Target, a YncE family protein from Myxococcia (possibly a single domain): MYLANRTPPSLQVYDTSLGPTGVPRNVATGSSDICRAASSLTVFDPGAGERAYVTCFQDGQVYVVDPSGQTQVDDIVTVGRGPYGVAGIMGRKQLFVSNFLEDTIAVIDVDPTSRTRNRVVLRIGIPRAP

Starting binder, a nanobody (VHH): QVKLQQSGGGLVQPGGSLRLSCAASESISSINVMGWYRQAPGNQRELVATIDFFGNTNYADSVKGRFTISRDNAKNTVYLQMNNLEPGDTAVYYCNLLEIGSGGRLLGYWGQGTQVTVSS

Co-folded model of the target and the binder:
């Protein structure tokens, strides 16, 4: 198993030039450890480069991951019980997370310039008891 | 190991169309996002479009209404239909796959890149 981080393809193209079939010889694979019970994955750019968002159903968390370079976990956000659905739009600075086990939606501020960056700033619905 | 093979770039006149393809070499997990990025000389790489396994899409504002991302899950292939191309769309286009692998790992893969040139 490789733990090598993905570098931007522009660097890889410069470094290796394409092989005989046009396929880069040393395409890096980025990786990071996240939760074992991931339920959803989405990618968009909140304003300072793309981020991947992973909902972690059993942990009640969302992992915020920089998928470039070393594939680093930037933050872990506690959102509610059983996060399953996740939605945002490119350019939108909010992320909507459905918490299936409590019937709520957590809204995360993802604006990289905000003092509430990666915090739940709104909760829609009244949590059901376990 | 998953490899991404791209095809479909080239030279086109303004207003023209191209379709890019990117195929994964083997089966991928059901929790994944495929996407297209581009990089013009002297510029930072930018995200163009993403599509998740269920078909939910996101687009950069600069390409909305002109570009369409789609996927064929049976073939592990993502497509980018580019219509009404402009000189500002000239770049190397890269396919990307992010997937959740066994053991709770996020895995990332990149295609080799394909040149798209829109000459006026």
């Amino acid at each position: 198993m490789y733990l090598a981080n993905r570098t931007p393809p522009s660097l890889q193209v410069y470094d290796t030039s394409l092989g005989p079939t046009g396929v880069p010889r040393n395409v890096a694979t980025g990786s990071s450890d996240i939760c074992r019970a991931a339920s959803s994955l989405t990618v968009f750019d909140p304003g300072a480069g793309e981020r991947a968002y992973v909902t972690c159903f059993q942990d009640g968390q969302v992992y915020v991951v920089d998928p470039s370079g070393q594939t680093q976990v930037d933050d872990i956000v506690t959102v509610g019980r059983g996060p399953y659905g996740v939605a945002g739009i490119m350019g939108r600075k909010q992320l909507f997370v459905s918490n299936f086990l409590e019937d709520t939606i957590a809204v995360i501020d993802v604006d990289p310039t905000s003092r509430t960056r990666n915090r739940v700033v709104l909760r829609i619905g009244i949590p059901r008891a376990p | 190991q998953v490899k991404l093979q791209q095809s479909g770039g080239g030279l086109v006149q303004p207003g023209g169309s191209l379709r890019l393809s990117c195929a994964a070499s083997e089966s991928i997990s059901s929790i994944n996002v495929m996407g297209w990025y581009r990089q013009a000389p002297g510029n930072q790489r930018e995200l163009v479009a993403t599509i998740d396994f269920f078909g939910n899409t996101n687009y950069a504002d600069s390409v909305k209404g002109r570009f369409t991302i789609s996927r064929d899950n049976a073939k592990n292939t993502v497509y980018l239909q580019m219509n009404n191309l402009e000189p500002g769309d000239t770049a190397v286009y890269y396919c990307n796959l992010l997937e959740i692998g066994s053991g709770g790992r996020l895995l990332g893969y990149w295609g080799q890149g394909t040149q798209v040139t829109v000459s006026s």

The starting site centred on the target's Ser39–Phe44 strand, which met the binder's Ile31 and Val33 in CDR1, Thr50 in CDR2 and framework Leu47. CDR3 paired its backbone with target Gly30, Ser32 and Ile34 and covered a hydrophobic patch that included target Leu41, Val54, Val65 and Pro67. Numbering is sequential along each chain and follows no antibody scheme. All structures and binding effects here were computed, and none was measured.

The first mutant, Tyr59→Asp + Glu99→Thr, replaced binder residues that only grazed target Met90 and Leu41, respectively. Predicted binding after the pair was far weaker, and the starting design remained the incumbent. No reliable pose emerged, and such faint contacts neither explained the loss nor singled out a substitution.

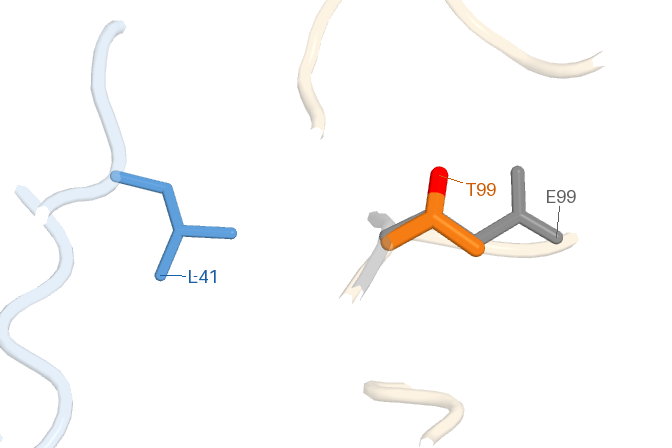
Glu99→Thr near target Leu41, overlaid on the earlier pose, with the old side chain gray, the new one orange and the target blue. Only one of the repeated predictions is pictured each time, with dashes for its possible hydrogen bonds; the text follows the consensus of the predictions, so the two can differ.

Thr50→Leu enlarged a CDR2 residue that rested against target Val43. The prediction marked it as affinity-reducing. Leucine still reached that valine, but binder Leu47 lost its contact with target Phe44, suggesting that the extra bulk disturbed neighbouring packing.

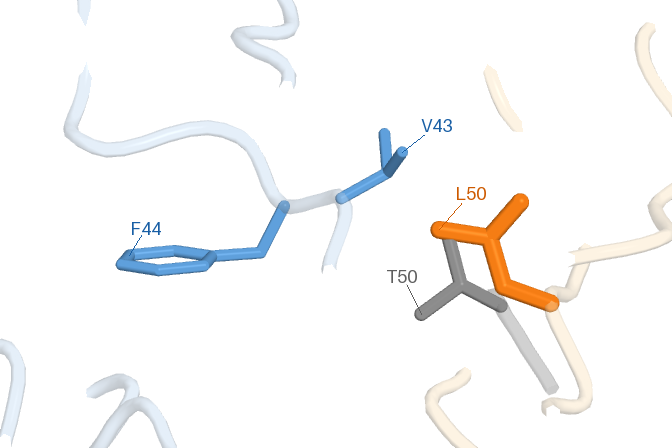
Thr50→Leu with target Val43 and Phe44.

Val33→Tyr put an aromatic ring where valine had touched target Leu41, Thr42 and Val43. Here the substitution lowered modelled binding. Tyrosine packed against target Val43 and hydrogen-bonded to its backbone, but gave up the other two contacts, while binder Thr50 lost its own contact with that valine. The new bond probably did not repay the lost packing.

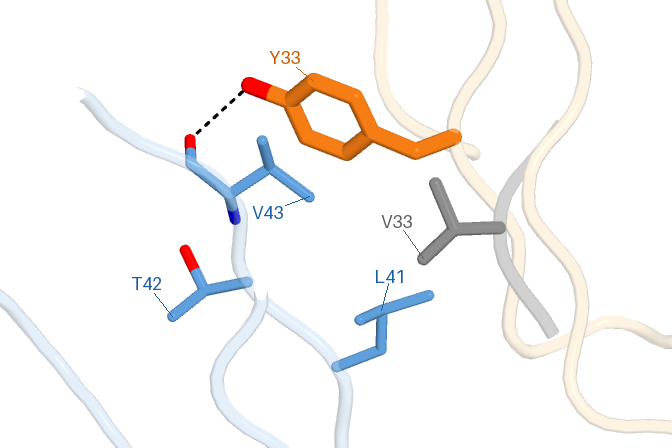
Val33→Tyr with target Leu41, Thr42 and Val43.

Arg105→Met replaced a CDR3 side chain that hydrogen-bonded to target Ser31. Compared with the incumbent, it produced far looser predicted binding, with no dependable pose. Methionine is long and flexible but lacks arginine's charge and hydrogen-bond donors, either of which may have mattered.

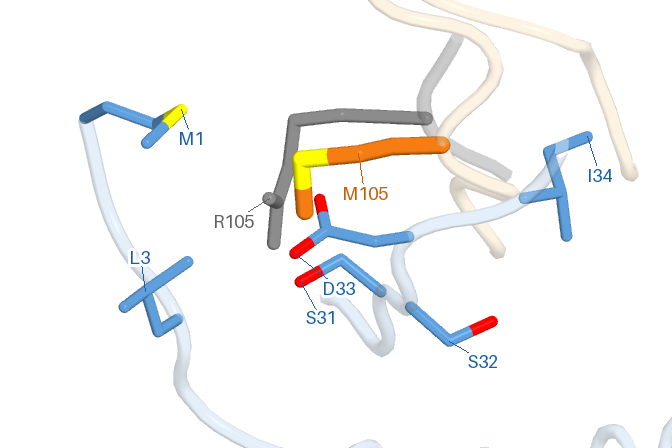
Arg105→Met overlaid on the earlier pose, near target Ser31, Ser32, Asp33 and Ile34.

Val33→Leu added one carbon to the side chain lying against target Leu41, Thr42 and Val43. Computed binding afterwards was weaker, and the binder could not be placed with confidence. Taken with the tyrosine result, this suggested that the strand suited a compact residue at this position.

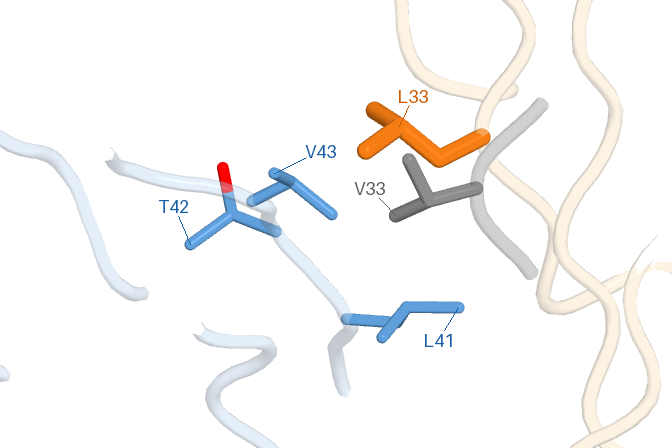
Val33→Leu with target Leu41, Thr42 and Val43.

Thr50→Ile + Glu99→Ile made two polar positions hydrophobic, the first in contact with target Val43 and the second just brushing target Leu41. The pair was predicted to be strongly affinity-reducing and gave no trustworthy pose. Both positions had figured in earlier losses, but their shares in this one could not be separated.

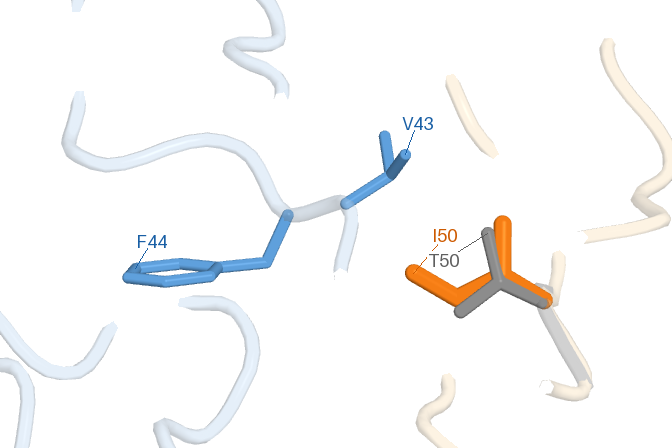
Thr50→Ile overlaid on the earlier pose, with target Val43 and Phe44.

Arg105→Phe exchanged the hydrogen-bond partner of target Ser31 for an aromatic ring. This sharply lowered predicted binding and left the pose uncertain. Since a ring served no better than methionine, hydrophobic bulk seemed a poor substitute for arginine's polar, charged end.

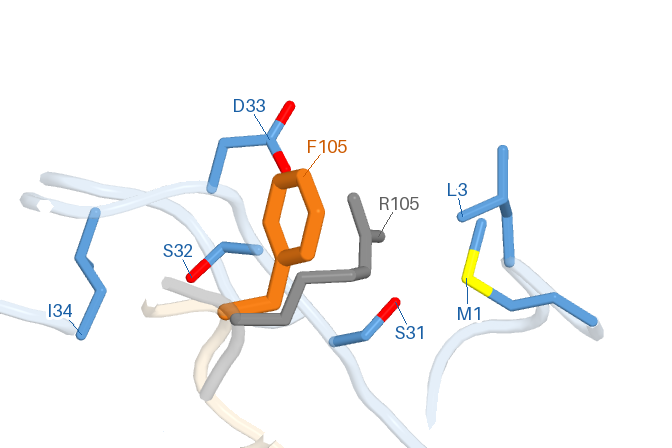
Arg105→Phe overlaid on the earlier pose, near target Ser31, Ser32, Asp33 and Ile34.

Val33→Gln + Gly108→Leu altered both the valine on target Leu41–Val43 and a CDR3 glycine whose backbone paired with target Gly30. Against the incumbent, modelled binding was much looser, with no credible pose. A longer, polar residue at binder position 33 may have spoiled the packing, though the leucine could also have been responsible.

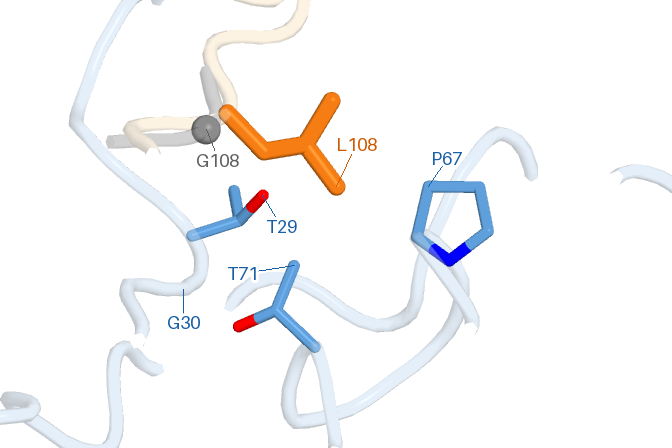
Gly108→Leu with target Thr29, Gly30, Pro67 and Thr71.

Gly103→Gln + Gly108→Asn gave side chains to two CDR3 glycines, one at the fringe of target Arg36 and the other paired with target Gly30. Predicted binding after these substitutions was stronger, and the mutant became the incumbent. Gln103 stayed peripheral. Asn108 kept the backbone pairing and added hydrogen bonds to target Thr29, Thr71 and the backbone of Pro67. These contacts made asparagine the likelier contributor, although neither substitution was tested alone.

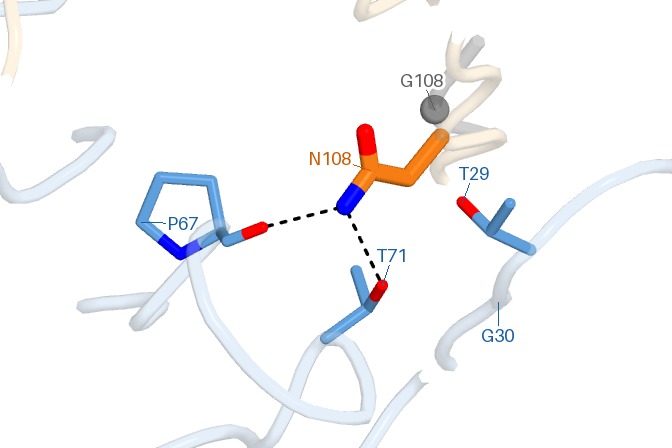
Gly108→Asn with target Thr29, Gly30, Pro67 and Thr71.

On that background, Leu106→Tyr changed a CDR3 residue that paired with the backbone of target Ser32 and nestled among target Ile34, Leu41 and Val65. It was computed to be strongly affinity-reducing, and no reliable pose was found. The larger ring and its hydroxyl probably fitted poorly in this aliphatic patch.

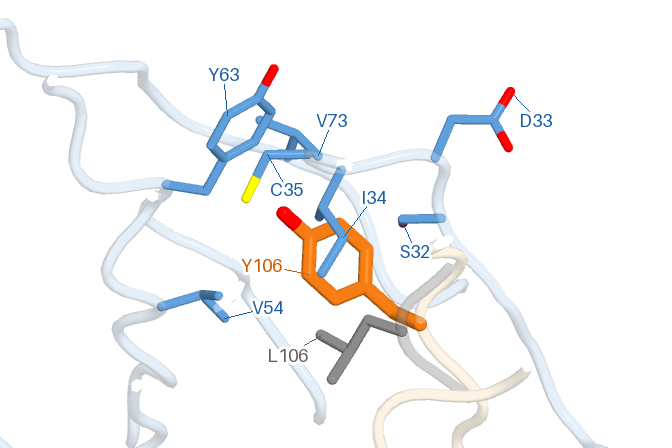
Leu106→Tyr overlaid on the earlier pose, with target residues including Ser32, Ile34, Val54 and Tyr63.

Val33→Leu + Arg105→Val replaced the valine, now against target Leu41 and Val43, and the arginine, now only skimming target Ser32–Ile34. Here the pair greatly lowered expected binding and left the placement unresolved. Leucine at binder position 33 had already been unfavorable, as had removing the arginine, so both may have contributed.

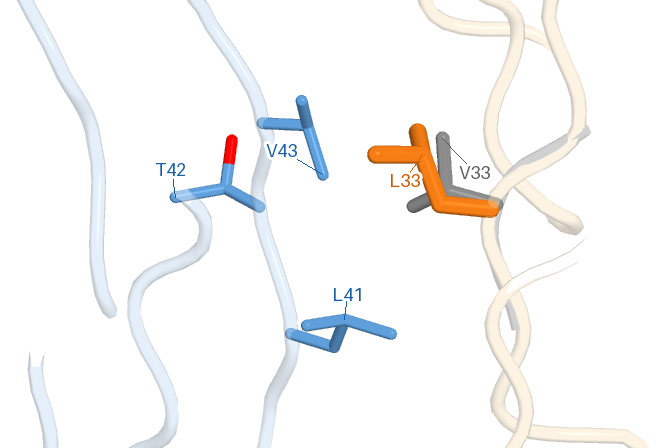
Val33→Leu overlaid on the earlier pose, with target Leu41, Thr42 and Val43.

Ile31→Phe + Leu106→Met changed the CDR1 contact with target Ser39 and Ser40 along with the CDR3 contact with target Ile34, Leu41 and Val65. Relative to the incumbent, it produced far looser computed binding and no dependable pose. Crowding by the ring or poorer packing by flexible methionine were both plausible causes.

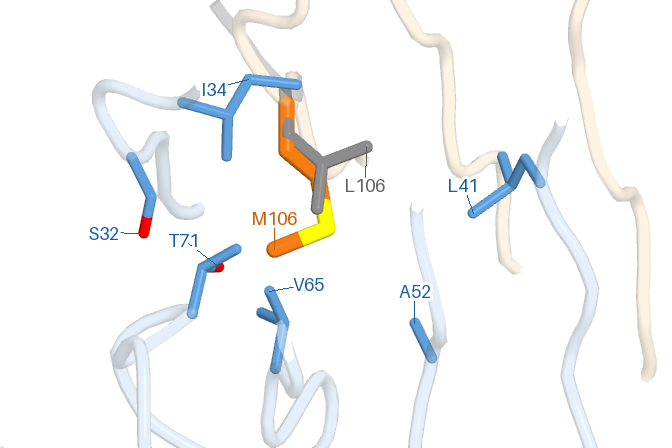
Leu106→Met overlaid on the earlier pose, with target residues including Ile34, Leu41 and Val65.

Leu106→Thr offered a smaller, polar side chain to the same three hydrophobic target residues. Binding afterwards was predicted to be far weaker, with the pose in doubt. Threonine probably left the patch underfilled while bringing a hydroxyl into nonpolar surroundings.

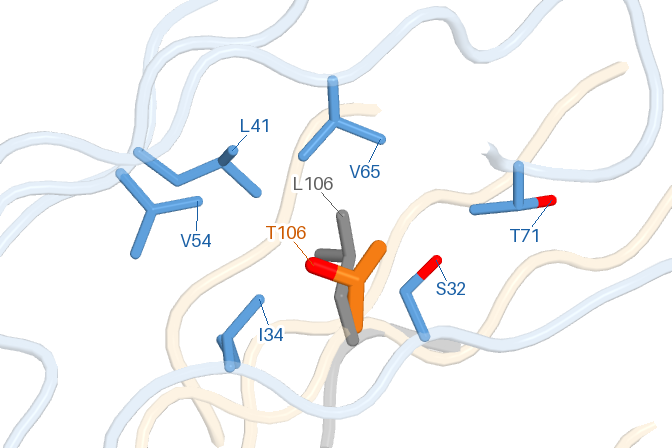
Leu106→Thr overlaid on the earlier pose, with target residues including Ile34, Leu41, Val54 and Val65.

Leu106→Ile kept the size and hydrophobicity of that contact but moved its branch point. The prediction was roughly affinity-neutral, and leucine was retained. Isoleucine preserved the backbone bond to target Ser32 and packed against target Ser32, Ile34 and Val65, though no longer Leu41. Binder Gln1 lost contact with target Val27, and binder Asn108 lost one bond to target Thr29. Aliphatic volume seemed to matter more than exact shape.

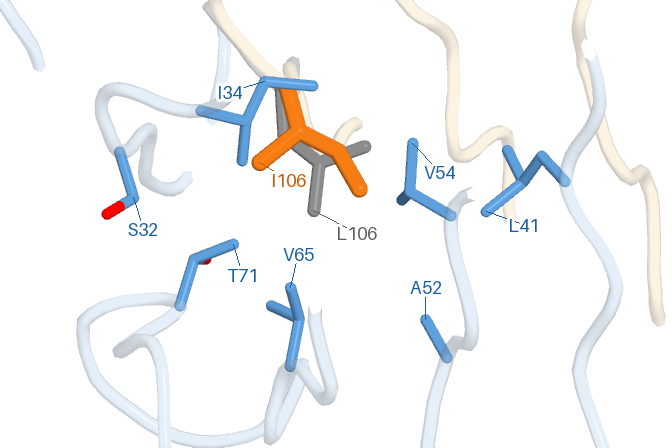
Leu106→Ile with the earlier binder overlaid on the new pose, near target Ser32, Ile34, Leu41 and Val65.

Gln103→Glu introduced a negative charge at a position that scarcely reached target Arg36. Here modelled binding held about steady, and glutamine stayed. Glutamate remained marginal and formed no salt bridge, while binder Lys3 lost contact with target Asn26. The position was probably too peripheral for the charge to help.

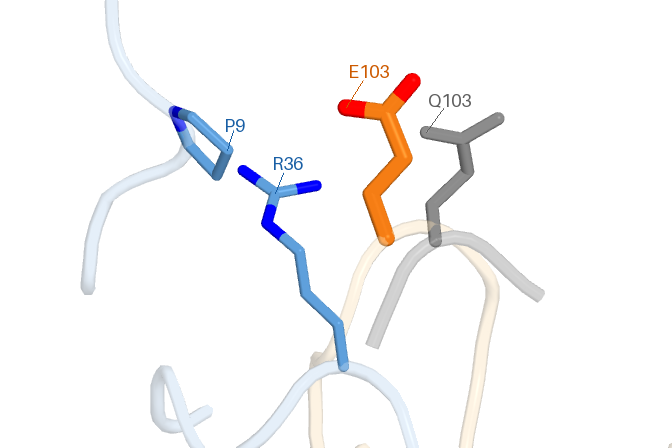
Gln103→Glu with target Pro9 and Arg36.

Asn32→Arg lengthened a CDR1 residue in only glancing contact with target Leu41. Compared with the incumbent, it produced tighter predicted binding and was carried forward. Arginine itself hardly touched the target, but the pose shifted. Binder Ser30 gained hydrogen bonds to the backbone of target Ser39 and Leu41 and packed against target Ser40. Binder Gln1, Lys3 and Ile31 let go of target Val27, Asn26 and Ser40, respectively. The benefit appeared indirect, perhaps from reseating CDR1 along the strand.

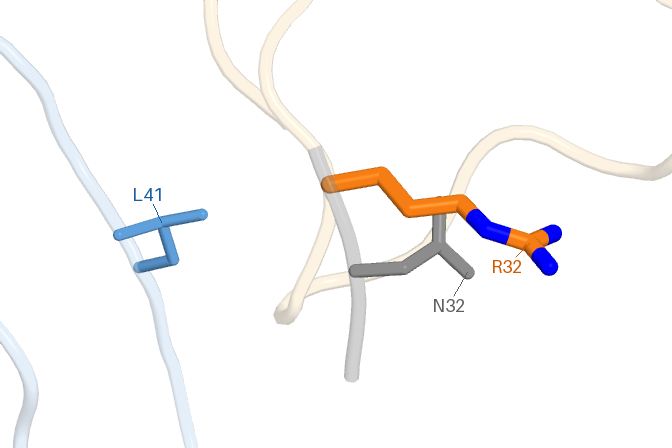
Asn32→Arg with target Leu41.

Asp52→Asn removed the charge from a CDR2 residue that both touched and hydrogen-bonded to target Thr42. Predicted binding after this substitution was stronger, making the mutant the incumbent. In a shifted pose, asparagine kept the packing and bonded to the backbone of target Leu41 and Val86. Unlike aspartate, its side chain can donate hydrogen bonds to backbone carbonyls, which may explain the gain. Binder Asn56 switched its bond from target Val86 to Thr42, binder Thr50 bonded to the backbone of target Val43, and binder Leu47 gained packing against target Phe44. In exchange, binder Val33 and Leu106 lost contact with target Thr42 and Leu41, respectively.

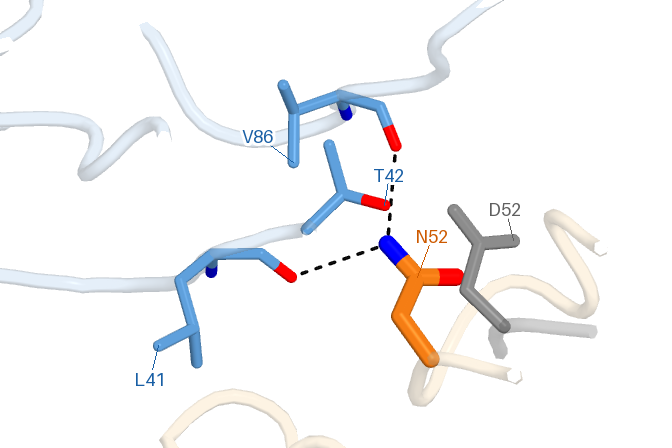
Asp52→Asn with target Leu41, Thr42 and Val86.

The best design overall carried Asn32→Arg + Asp52→Asn + Gly103→Gln + Gly108→Asn. It was predicted to bind far better than the start, with a confidently modelled interface.

Final sequence: QVKLQQSGGGLVQPGGSLRLSCAASESISSIRVMGWYRQAPGNQRELVATINFFGNTNYADSVKGRFTISRDNAKNTVYLQMNNLEPGDTAVYYCNLLEIGSQGRLLNYWGQGTQVTVSS

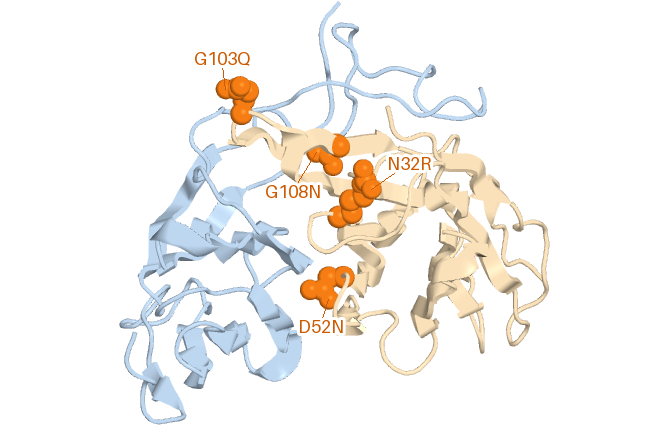
The final complex, with the target pale blue, the binder pale orange and the side chains that differ from the start as orange spheres.

On this target, the predictions favored a binder that hydrogen-bonded to backbone through small, neutral polar residues. In the final model, binder Ser30, Thr50 and Asn52 did so along target Ser39–Val43, and binder Asn52, Asn56 and Asn58 along target Val86–Met90. Binder Gly104 and Asn108 held the backbone of target Ile34 and Pro67, respectively. Arginine was favored at binder position 32, apparently for its effect on the pose, while position 103 accepted glutamine or glutamate.

The predictions also favored closely sized hydrophobic side chains: valine at binder position 33 against target Leu41 and Val43, and leucine or isoleucine at 106 against target Ile34 and Val65. Binder Tyr37, Leu47, Phe54, Leu98 and Ile100 supplied further packing but were never varied. The predictions disfavored larger residues at binder position 33, bulkier hydrophobic ones at 50, tyrosine or threonine at 106, and hydrophobic replacements for Arg105, despite its modest contacts. Substitutions at 31, 59 and 99 appeared only in unfavorable pairs, so their individual effects remained unknown.